The target is the cyanophage baseplate Pam3 plug gp18 domain-containing protein.

Target sequence: MSTTYIDTLPLYQDRKYRYAVALEGISRVLQFYWNSRSRQWHMDIFDEELNPILTGLALVPQYPIIADYAMQHIGFNGYFLLMPVNLEQVQYKHDASDIVPQFFELLYVNVDLEEDAE

Starting nanobody, numbered sequentially along the chain: QVQLQESGGGLVQPGGSLRLSCAASGRTFPIASASWFRQAPGKEREFVAVAFWPVGLTFYADSVQGRFTVSRDDAKNTVYLQMNSLKPEDTAVYYCAILFRTRGGSYKLYWGQGTQVTVSA

Structure prediction before any mutation:
């Protein structure tokens, strides 16, 4: 049985990386980087040919619904959700750049519910 | 199988209050997150609110901050959206989405059918 599909998108501690992923069945490349000046993680979304689609999205715990408005403008029905996991284990000794990849999961939530309409 | 039953919508005057309920039946997994979205005819879906448990963090769209509150009653497997000081621009179909964390650490998401909220004189 199909359910509303949730993609768990890997987060790594490397300060810059990219990978390919299918979002709603469409190939995308996600790029992640730590901006040491702003002390924030950012995500960029590219098409499969590496043309930018949406860049500079902040991945911050204070705004866990990411890109909902911008994704709708380009025809996606889903959104990114920064899900806290084990936040009670955060200690002041953790580097700021390690907090999001270690204590959050990035989810892509597909809002198209046709798979659940039975 | 899991089903979400939304209730509490209806017609209300400006300044009034409603409490939407989203009750899950037939499940045994803890609620990890609950979200509320709304959509008015001819408009794009709009995020309203999200809550995360057990941490207790909540986040609201600017348009509803201070007027709406998300909560849960875990014993009843029910999530609520308390809507106060309602305005005509809050008129929309409201949808709940409940994210459950399975014992294996996976997530399952269910959407409600939607409930109409109409704010007019």
């Amino acid at each position: 049985m199909s359910t509303t599909y949730i993609d768990t998108l890997p987060l790594y501690q490397d300060r810059k990386y990219r990978y390919a992923v299918a979002l709603e069945g469409i190939s995308r490349v996600l790029q992640f980087y730590w901006n040491s000046r702003s002390r924030q993680w950012h995500m960029d979304i590219f098409d499969e040919e590496l043309n930018p689609i949406l860049t500079g999205l902040a991945l911050v715990p204070q705004y866990p619904i990411i890109a909902d408005y911008a994704m709708q403008h380009i025809g996606f029905n889903g959104y990114f959700l920064l899900m806290p996991v084990n936040l009670e284990q955060v200690q002041y000794k953790h580097d700021a750049s390690d907090i999001v990849p270690q204590f959050f999961e990035l989810l892509y939530v597909n809002v198209d519910l046709e798979e659940d309409a039975e | 199988q899991v089903q979400l039953q939304e209730s509490g919508g209806g017609l209300v005057q400006p300044g009034g209050s409603l409490r939407l309920s989203c009750a899950a039946s037939g499940r045994t997994f803890p609620i990890a997150s609950a979200s509320w979205f709304r959509q008015a005819p001819g408009k794009e879906r709009e995020f309203v609110a999200v809550a995360f448990w057990p941490v207790g963090l909540t986040f609201y769209a600017d348009s509803v901050q201070g007027r709406f509150t998300v909560s849960r009653d875990d014993a009843k497997n029910t999530v609520y959206l308390q809507m106060n000081s309602l305005k005509p621009e809050d008129t929309a179909v409201y949808y709940c989405a409940i994210l459950f964390r399975t014992r294996g650490g996976s997530y399952k998401l269910y959407w409600g059918q939607g409930t109409q909220v109409t704010v007019s004189a």

All structures and binding effects here are predicted from modelled interfaces, not measured.

The first mutant is S33R + R101Q + Y107S. The binder's Ser33 and Arg101 graze target Met83, while its Tyr107 lies against target Met83, Glu105 and Leu107 and hydrogen-bonds to Glu105. It ranks far worse than the start, with no reliable pose. Losing the tyrosine is a plausible cause, though the edits cannot be separated.

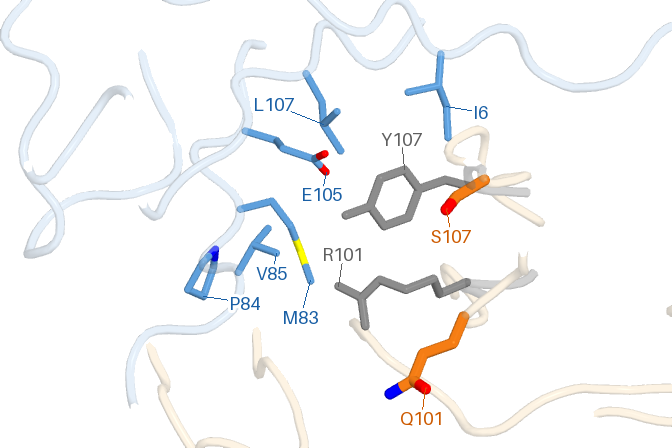
Y107S and R101Q near target Met83, Glu105 and Leu107, with old side chains gray, new ones orange and target residues blue. Each close-up shows one of several predicted models, with close polar atoms joined by dashes; the text follows the consensus of the predictions, so the two can differ.

L57S changes a CDR2 leucine that only brushes target Leu87. Predicted affinity is much higher, and this mutant becomes the current lead. Ser57 merely skims target Gln62, but the binder shifts, bringing its Ala32 against target Leu87 and its Phe37 and Arg45 to target Val111, while Tyr107 loses its hydrogen bond. The gain may come from this repositioning, since serine's own contact explains little.

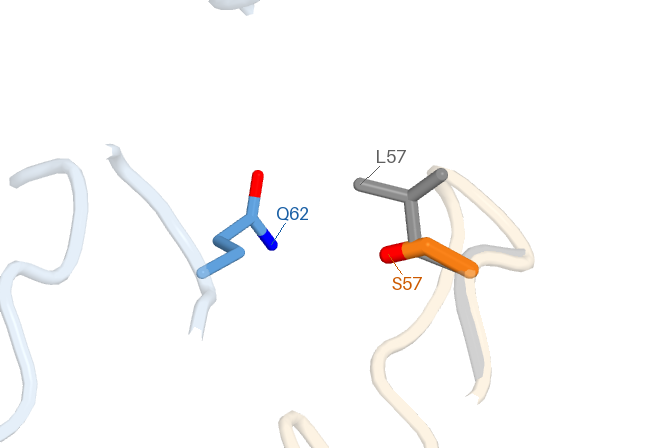
L57S beside target Gln62.

In P54E + L99I + K108L, the outgoing proline rests on target Leu87, the leucine on target Met83, and the lysine just reaches target Ile6. The mutant ranks better, so all three edits are carried forward. Glu54 has no stable partner, Ile99 stays on Met83, and Leu108 meets target Tyr5. The pose moves again, placing binder Ala32 and Ser33 on Met83 and giving Arg45 a salt bridge to target Asp68. Added nonpolar packing may help, but no edit can be credited alone.

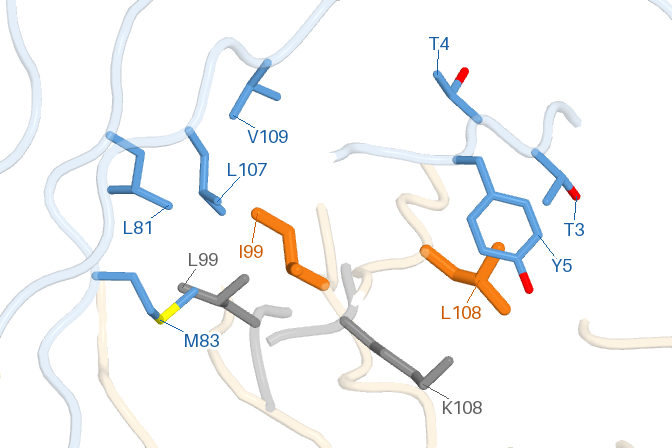
L99I and K108L near target Tyr5, Leu81 and Met83.

I99L + T102R + L108V alters Ile99, on target Met83, along with Thr102 and Leu108, which respectively graze and press against target Tyr5. The modelled interaction gets weaker. Leu99 and Val108 make only glancing contacts, Arg102 finds no lasting partner, and the Arg45 salt bridge disappears. Side-chain shape seems to matter even among similar hydrophobic residues.

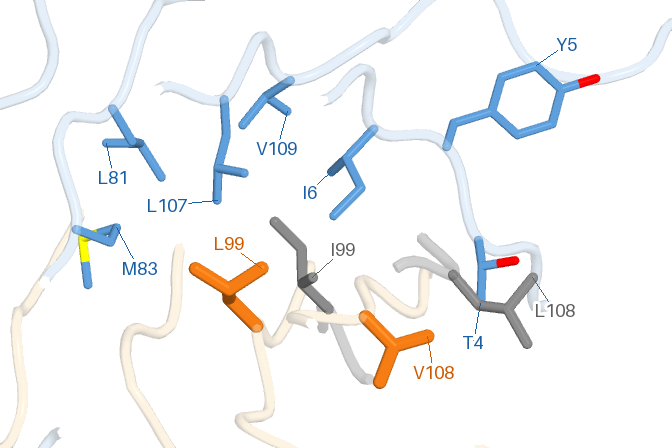
I99L and L108V near target Thr4, Tyr5, Ile6 and Met83.

L109F replaces a CDR3 leucine that pairs backbone to backbone with target Thr4 and nestles against target Ile6 and Val109. By the model, this mutant is far less likely to bind, and its placement is uncertain. The rigid ring is probably too bulky to sit beside the paired backbones.

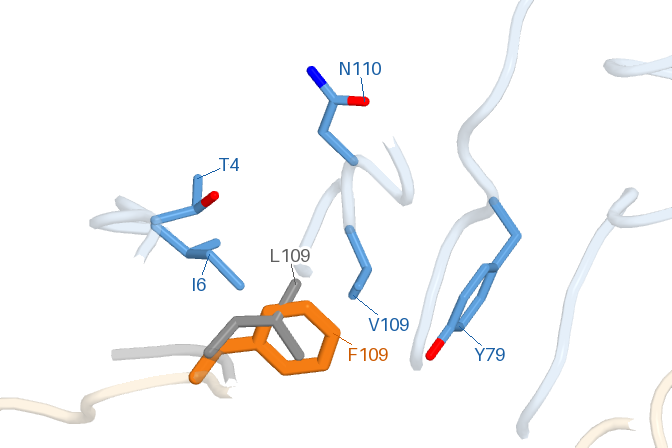
L109F among target Thr4, Ile6 and Val109.

R101L edits the arginine that, in the current lead, forms a salt bridge with target Glu105. Predicted affinity is much lower. Leu101 holds no steady contact, the pose shifts, and binder Ser106 and Arg45 lose hydrogen bonds. The charge pair, which leucine cannot supply, probably helps position CDR3.

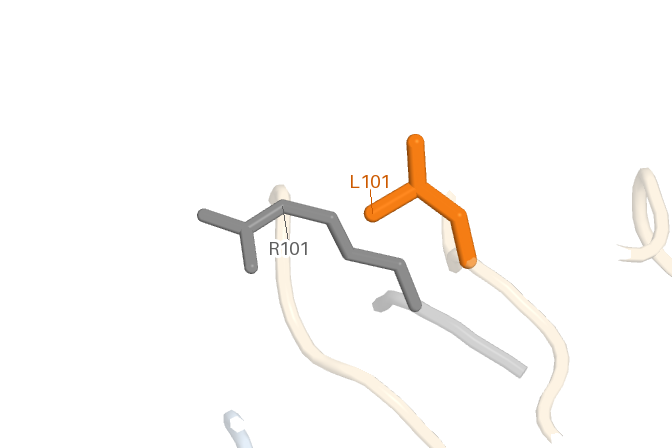
R101L, with no target residue close enough to be drawn.

Next comes F59L + Y107N + Y110E. Binder Phe59 covers target Gln62 and Pro64, and Tyr110 touches and hydrogen-bonds to target Thr3. Tyr107 now bonds to the backbone of target Ile6 and the side chain of Glu105, while contacting Thr8, Met83 and Leu107. The mutant ranks far worse and cannot be placed with confidence. Removing three aromatic rings probably sacrifices too much packing.

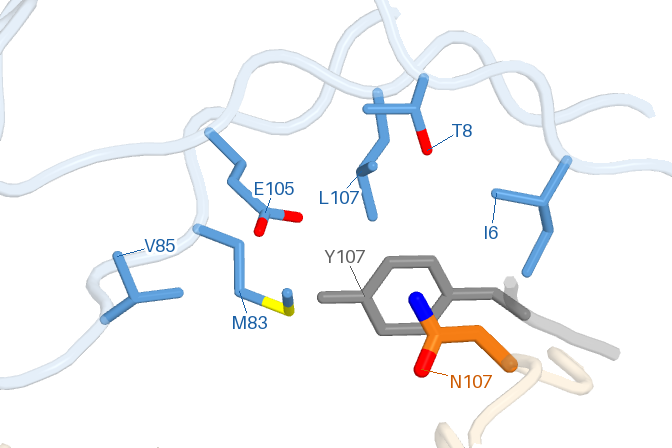
Y107N near target Ile6, Thr8, Met83, Glu105 and Leu107.

L108R puts a charge in place of the leucine resting on target Tyr5. Predicted affinity is lower. Arg108 only brushes target Ile6, and its neighbours Ser106 and Tyr107 lose their hydrogen bonds to target Asp7 and Ile6. Leucine's fit against the Tyr5 ring may keep this stretch of CDR3 aligned.

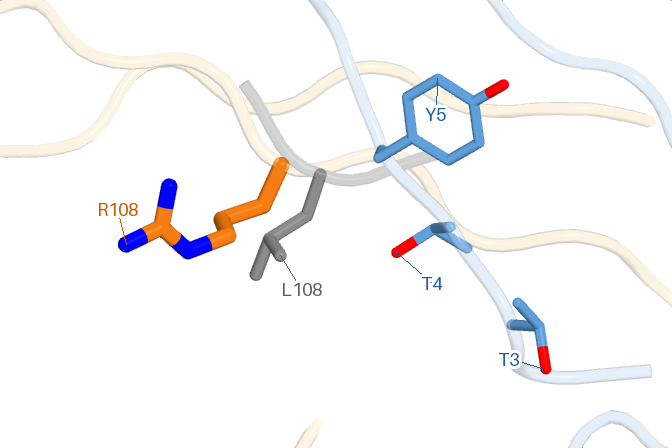
L108R near target Thr3, Thr4 and Tyr5.

F52L + F59L + S106G involves Phe52, seated among target Pro64, Leu81, Met83 and Pro84; Phe59, also on Pro64; and Ser106, hydrogen-bonded to target Asp7. The model finds binding far less likely and offers no dependable pose. Smaller side chains may leave the hydrophobic patch underfilled, and glycine may loosen the loop.

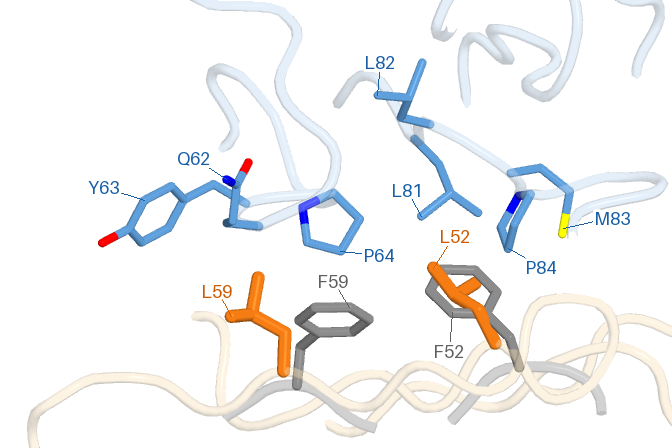
F52L and F59L near target Gln62, Pro64, Leu81, Met83 and Pro84.

F59Y + Y107K + L109M changes the binder's contacts with target Pro64, Glu105 and Ile6, respectively. The modelled interaction gets much weaker. Yet Tyr59 adds a hydrogen bond to the backbone of target Pro61, Lys107 forms a salt bridge with Glu105, and Met109 still packs. These apparently cannot offset the lost backbone bonds at binder positions 107 and 109, or the loss of Arg45's salt bridge.

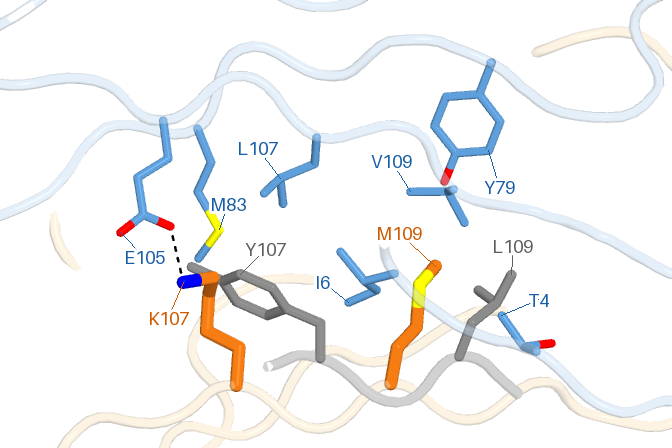
Y107K and L109M near target Thr4, Ile6, Met83 and Glu105.

F59D swaps the ring lying over target Gln62 and Pro64 for an acid. This mutant ranks far worse, and no convincing pose emerges. A short, charged side chain is probably a poor cover for proline's nonpolar ring.

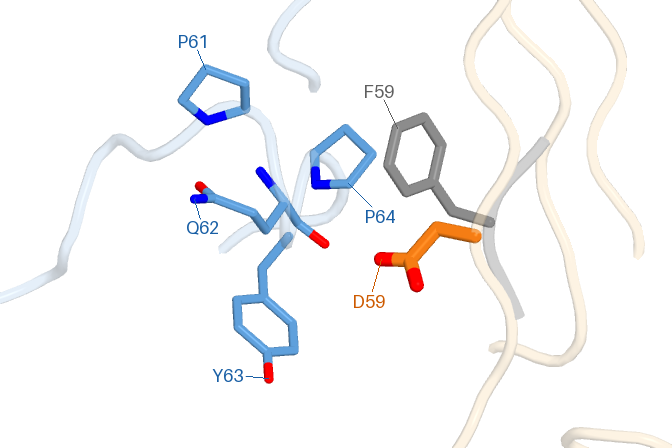
F59D beside target Pro61, Gln62, Tyr63 and Pro64.

S106M replaces the serine that hydrogen-bonds to target Asp7. Predicted affinity is about the same, and the current lead stays. Met106 leans on target Tyr5 instead, so new packing may compensate for the missing polar contact.

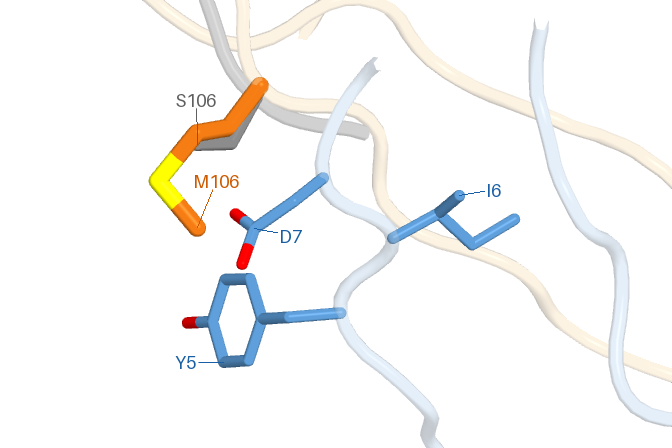
S106M near target Tyr5, Ile6 and Asp7.

In F59W + Y107L + L108I, the original residues sit respectively on target Pro64, across Met83 and Glu105, and against Tyr5. By the model, binding is much less likely. Trp59 extends to target Pro61, but the binder's new Leu107 lacks the tyrosine's hydrogen bonds, and Ile108 leaves Tyr5. Binder Ala32, Ser33 and Ile99 also lose their packing on Met83, suggesting that hydrophobicity alone does not preserve the fit.

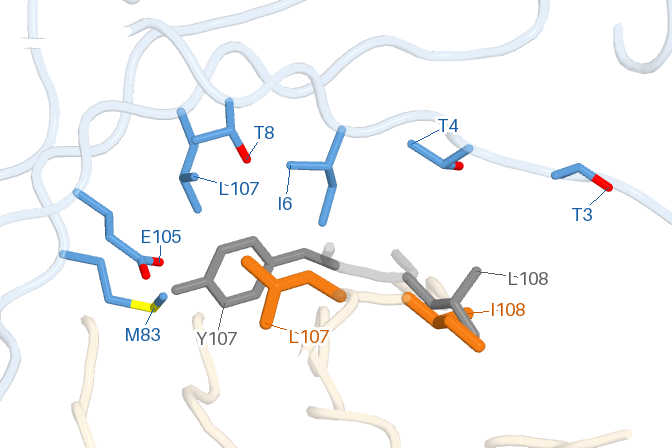
Y107L and L108I near target Ile6, Met83, Glu105 and Leu107.

V55I + Y107D + L109I edits a valine resting on target Pro84 and Leu87, plus the CDR3 residues paired with target Ile6 and Thr4. Predicted affinity is far lower, with the pose unresolved. Asp107 would bring negative charge close to target Glu105, a possible cause, though either isoleucine could contribute.

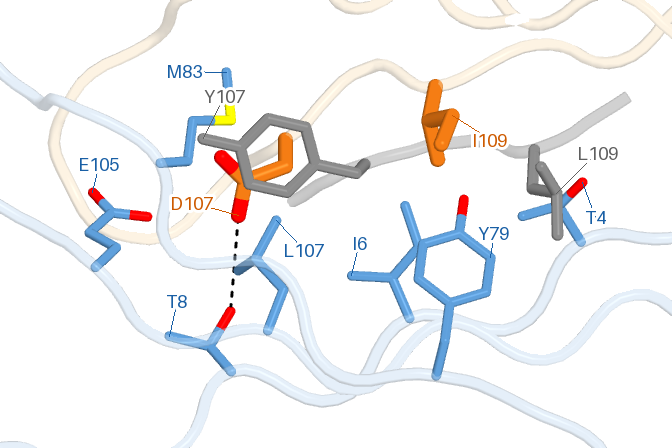
Y107D and L109I near target Thr4, Ile6, Met83 and Glu105.

S35H + F52D + L109A changes Ser35, which skims target Tyr79, together with Phe52 on the target's Leu81 patch and Leu109 on its Ile6. It ranks far worse, and the model settles on no pose. Aspartate would put charge into a greasy site, while alanine would probably leave a gap.

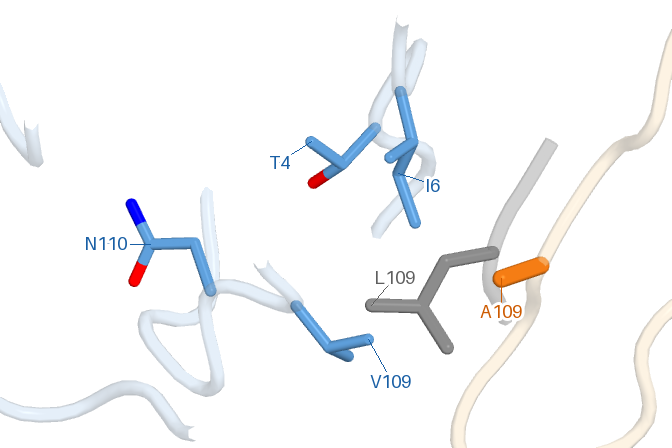
L109A near target Thr4, Ile6 and Val109.

S106T + Y107T + L108M rewrites the CDR3 stretch that meets target Asp7, Ile6 and Tyr5. The modelled interaction is much weaker, without a trustworthy pose. Threonine probably cannot span the surface Tyr107 covers, although its share of the loss is unknown.

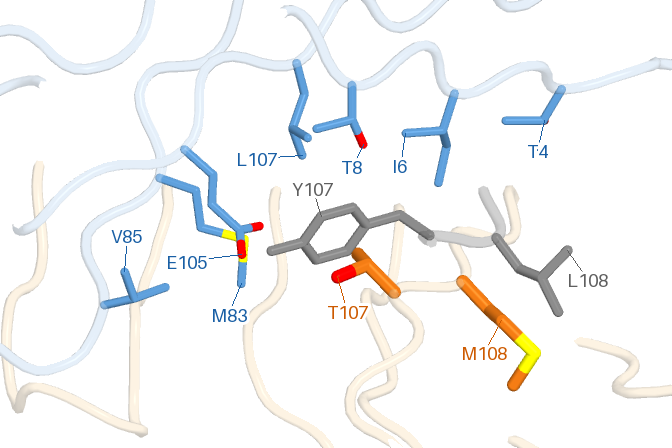
Y107T and L108M near target Ile6, Thr8, Met83 and Glu105.

F52V shortens the side chain that reaches target Pro64, Leu81, Met83 and Pro84. Predicted affinity ends up much lower. Val52 retains only Pro84, the binder shifts, and its Arg45 loses its bonds to target Asp68 and Gln72. The large ring seems to seat the whole nanobody.

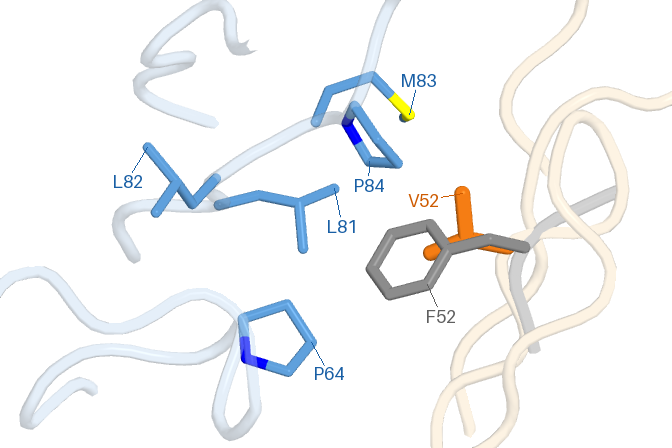
F52V among target Pro64, Leu81, Met83 and Pro84.

A32G removes a CDR1 methyl group from a residue lying against target Met83. The mutant ranks about level with the current lead and is not kept. Gly32 only grazes Met83, while binder Trp111 gains a hydrogen bond to the backbone of target Asn110. The methyl appears dispensable.

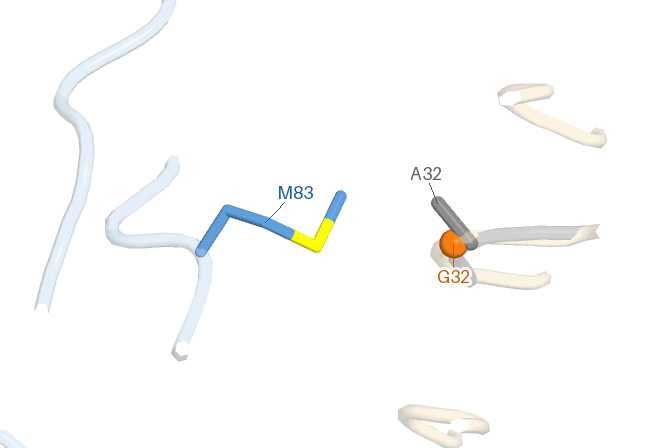
A32G beside target Met83.

The best design overall is L57S + P54E + L99I + K108L, which ranks far better than the start and has a confidently predicted interface.

Final sequence: QVQLQESGGGLVQPGGSLRLSCAASGRTFPIASASWFRQAPGKEREFVAVAFWEVGSTFYADSVQGRFTVSRDDAKNTVYLQMNSLKPEDTAVYYCAIIFRTRGGSYLLYWGQGTQVTVSA

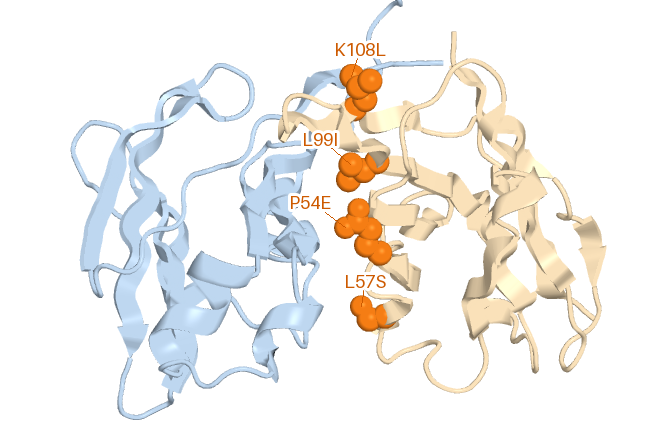
The final complex, with the target pale blue, the binder pale orange and side chains differing from the start as orange spheres.

The predictions favor a binder that covers the target's hydrophobic patch of Pro64, Leu81, Met83 and Pro84. That calls for phenylalanine at binder positions 52 and 59, with Ile99 also on Met83. They prefer serine to leucine at binder position 57, for reasons its own contacts leave unclear.

They also favor a CDR3 that pairs with the target's N-terminal strand, with Leu108 against target Tyr5 and Leu109 against target Ile6 and Val109. Binder Tyr107 combines broad packing with hydrogen bonding, and every mutant replacing it ranks far worse, though always alongside other edits. Positive charge suits binder position 101, opposite target Glu105. Framework Arg45, never edited, supplies another salt bridge, to target Asp68.

Binder positions 32 and 106 show some latitude, accepting glycine and methionine respectively. The predictions argue against shrinking Phe52, putting an acid at 59, removing the charge at 101, placing arginine at 108 or crowding 109 with an aromatic ring.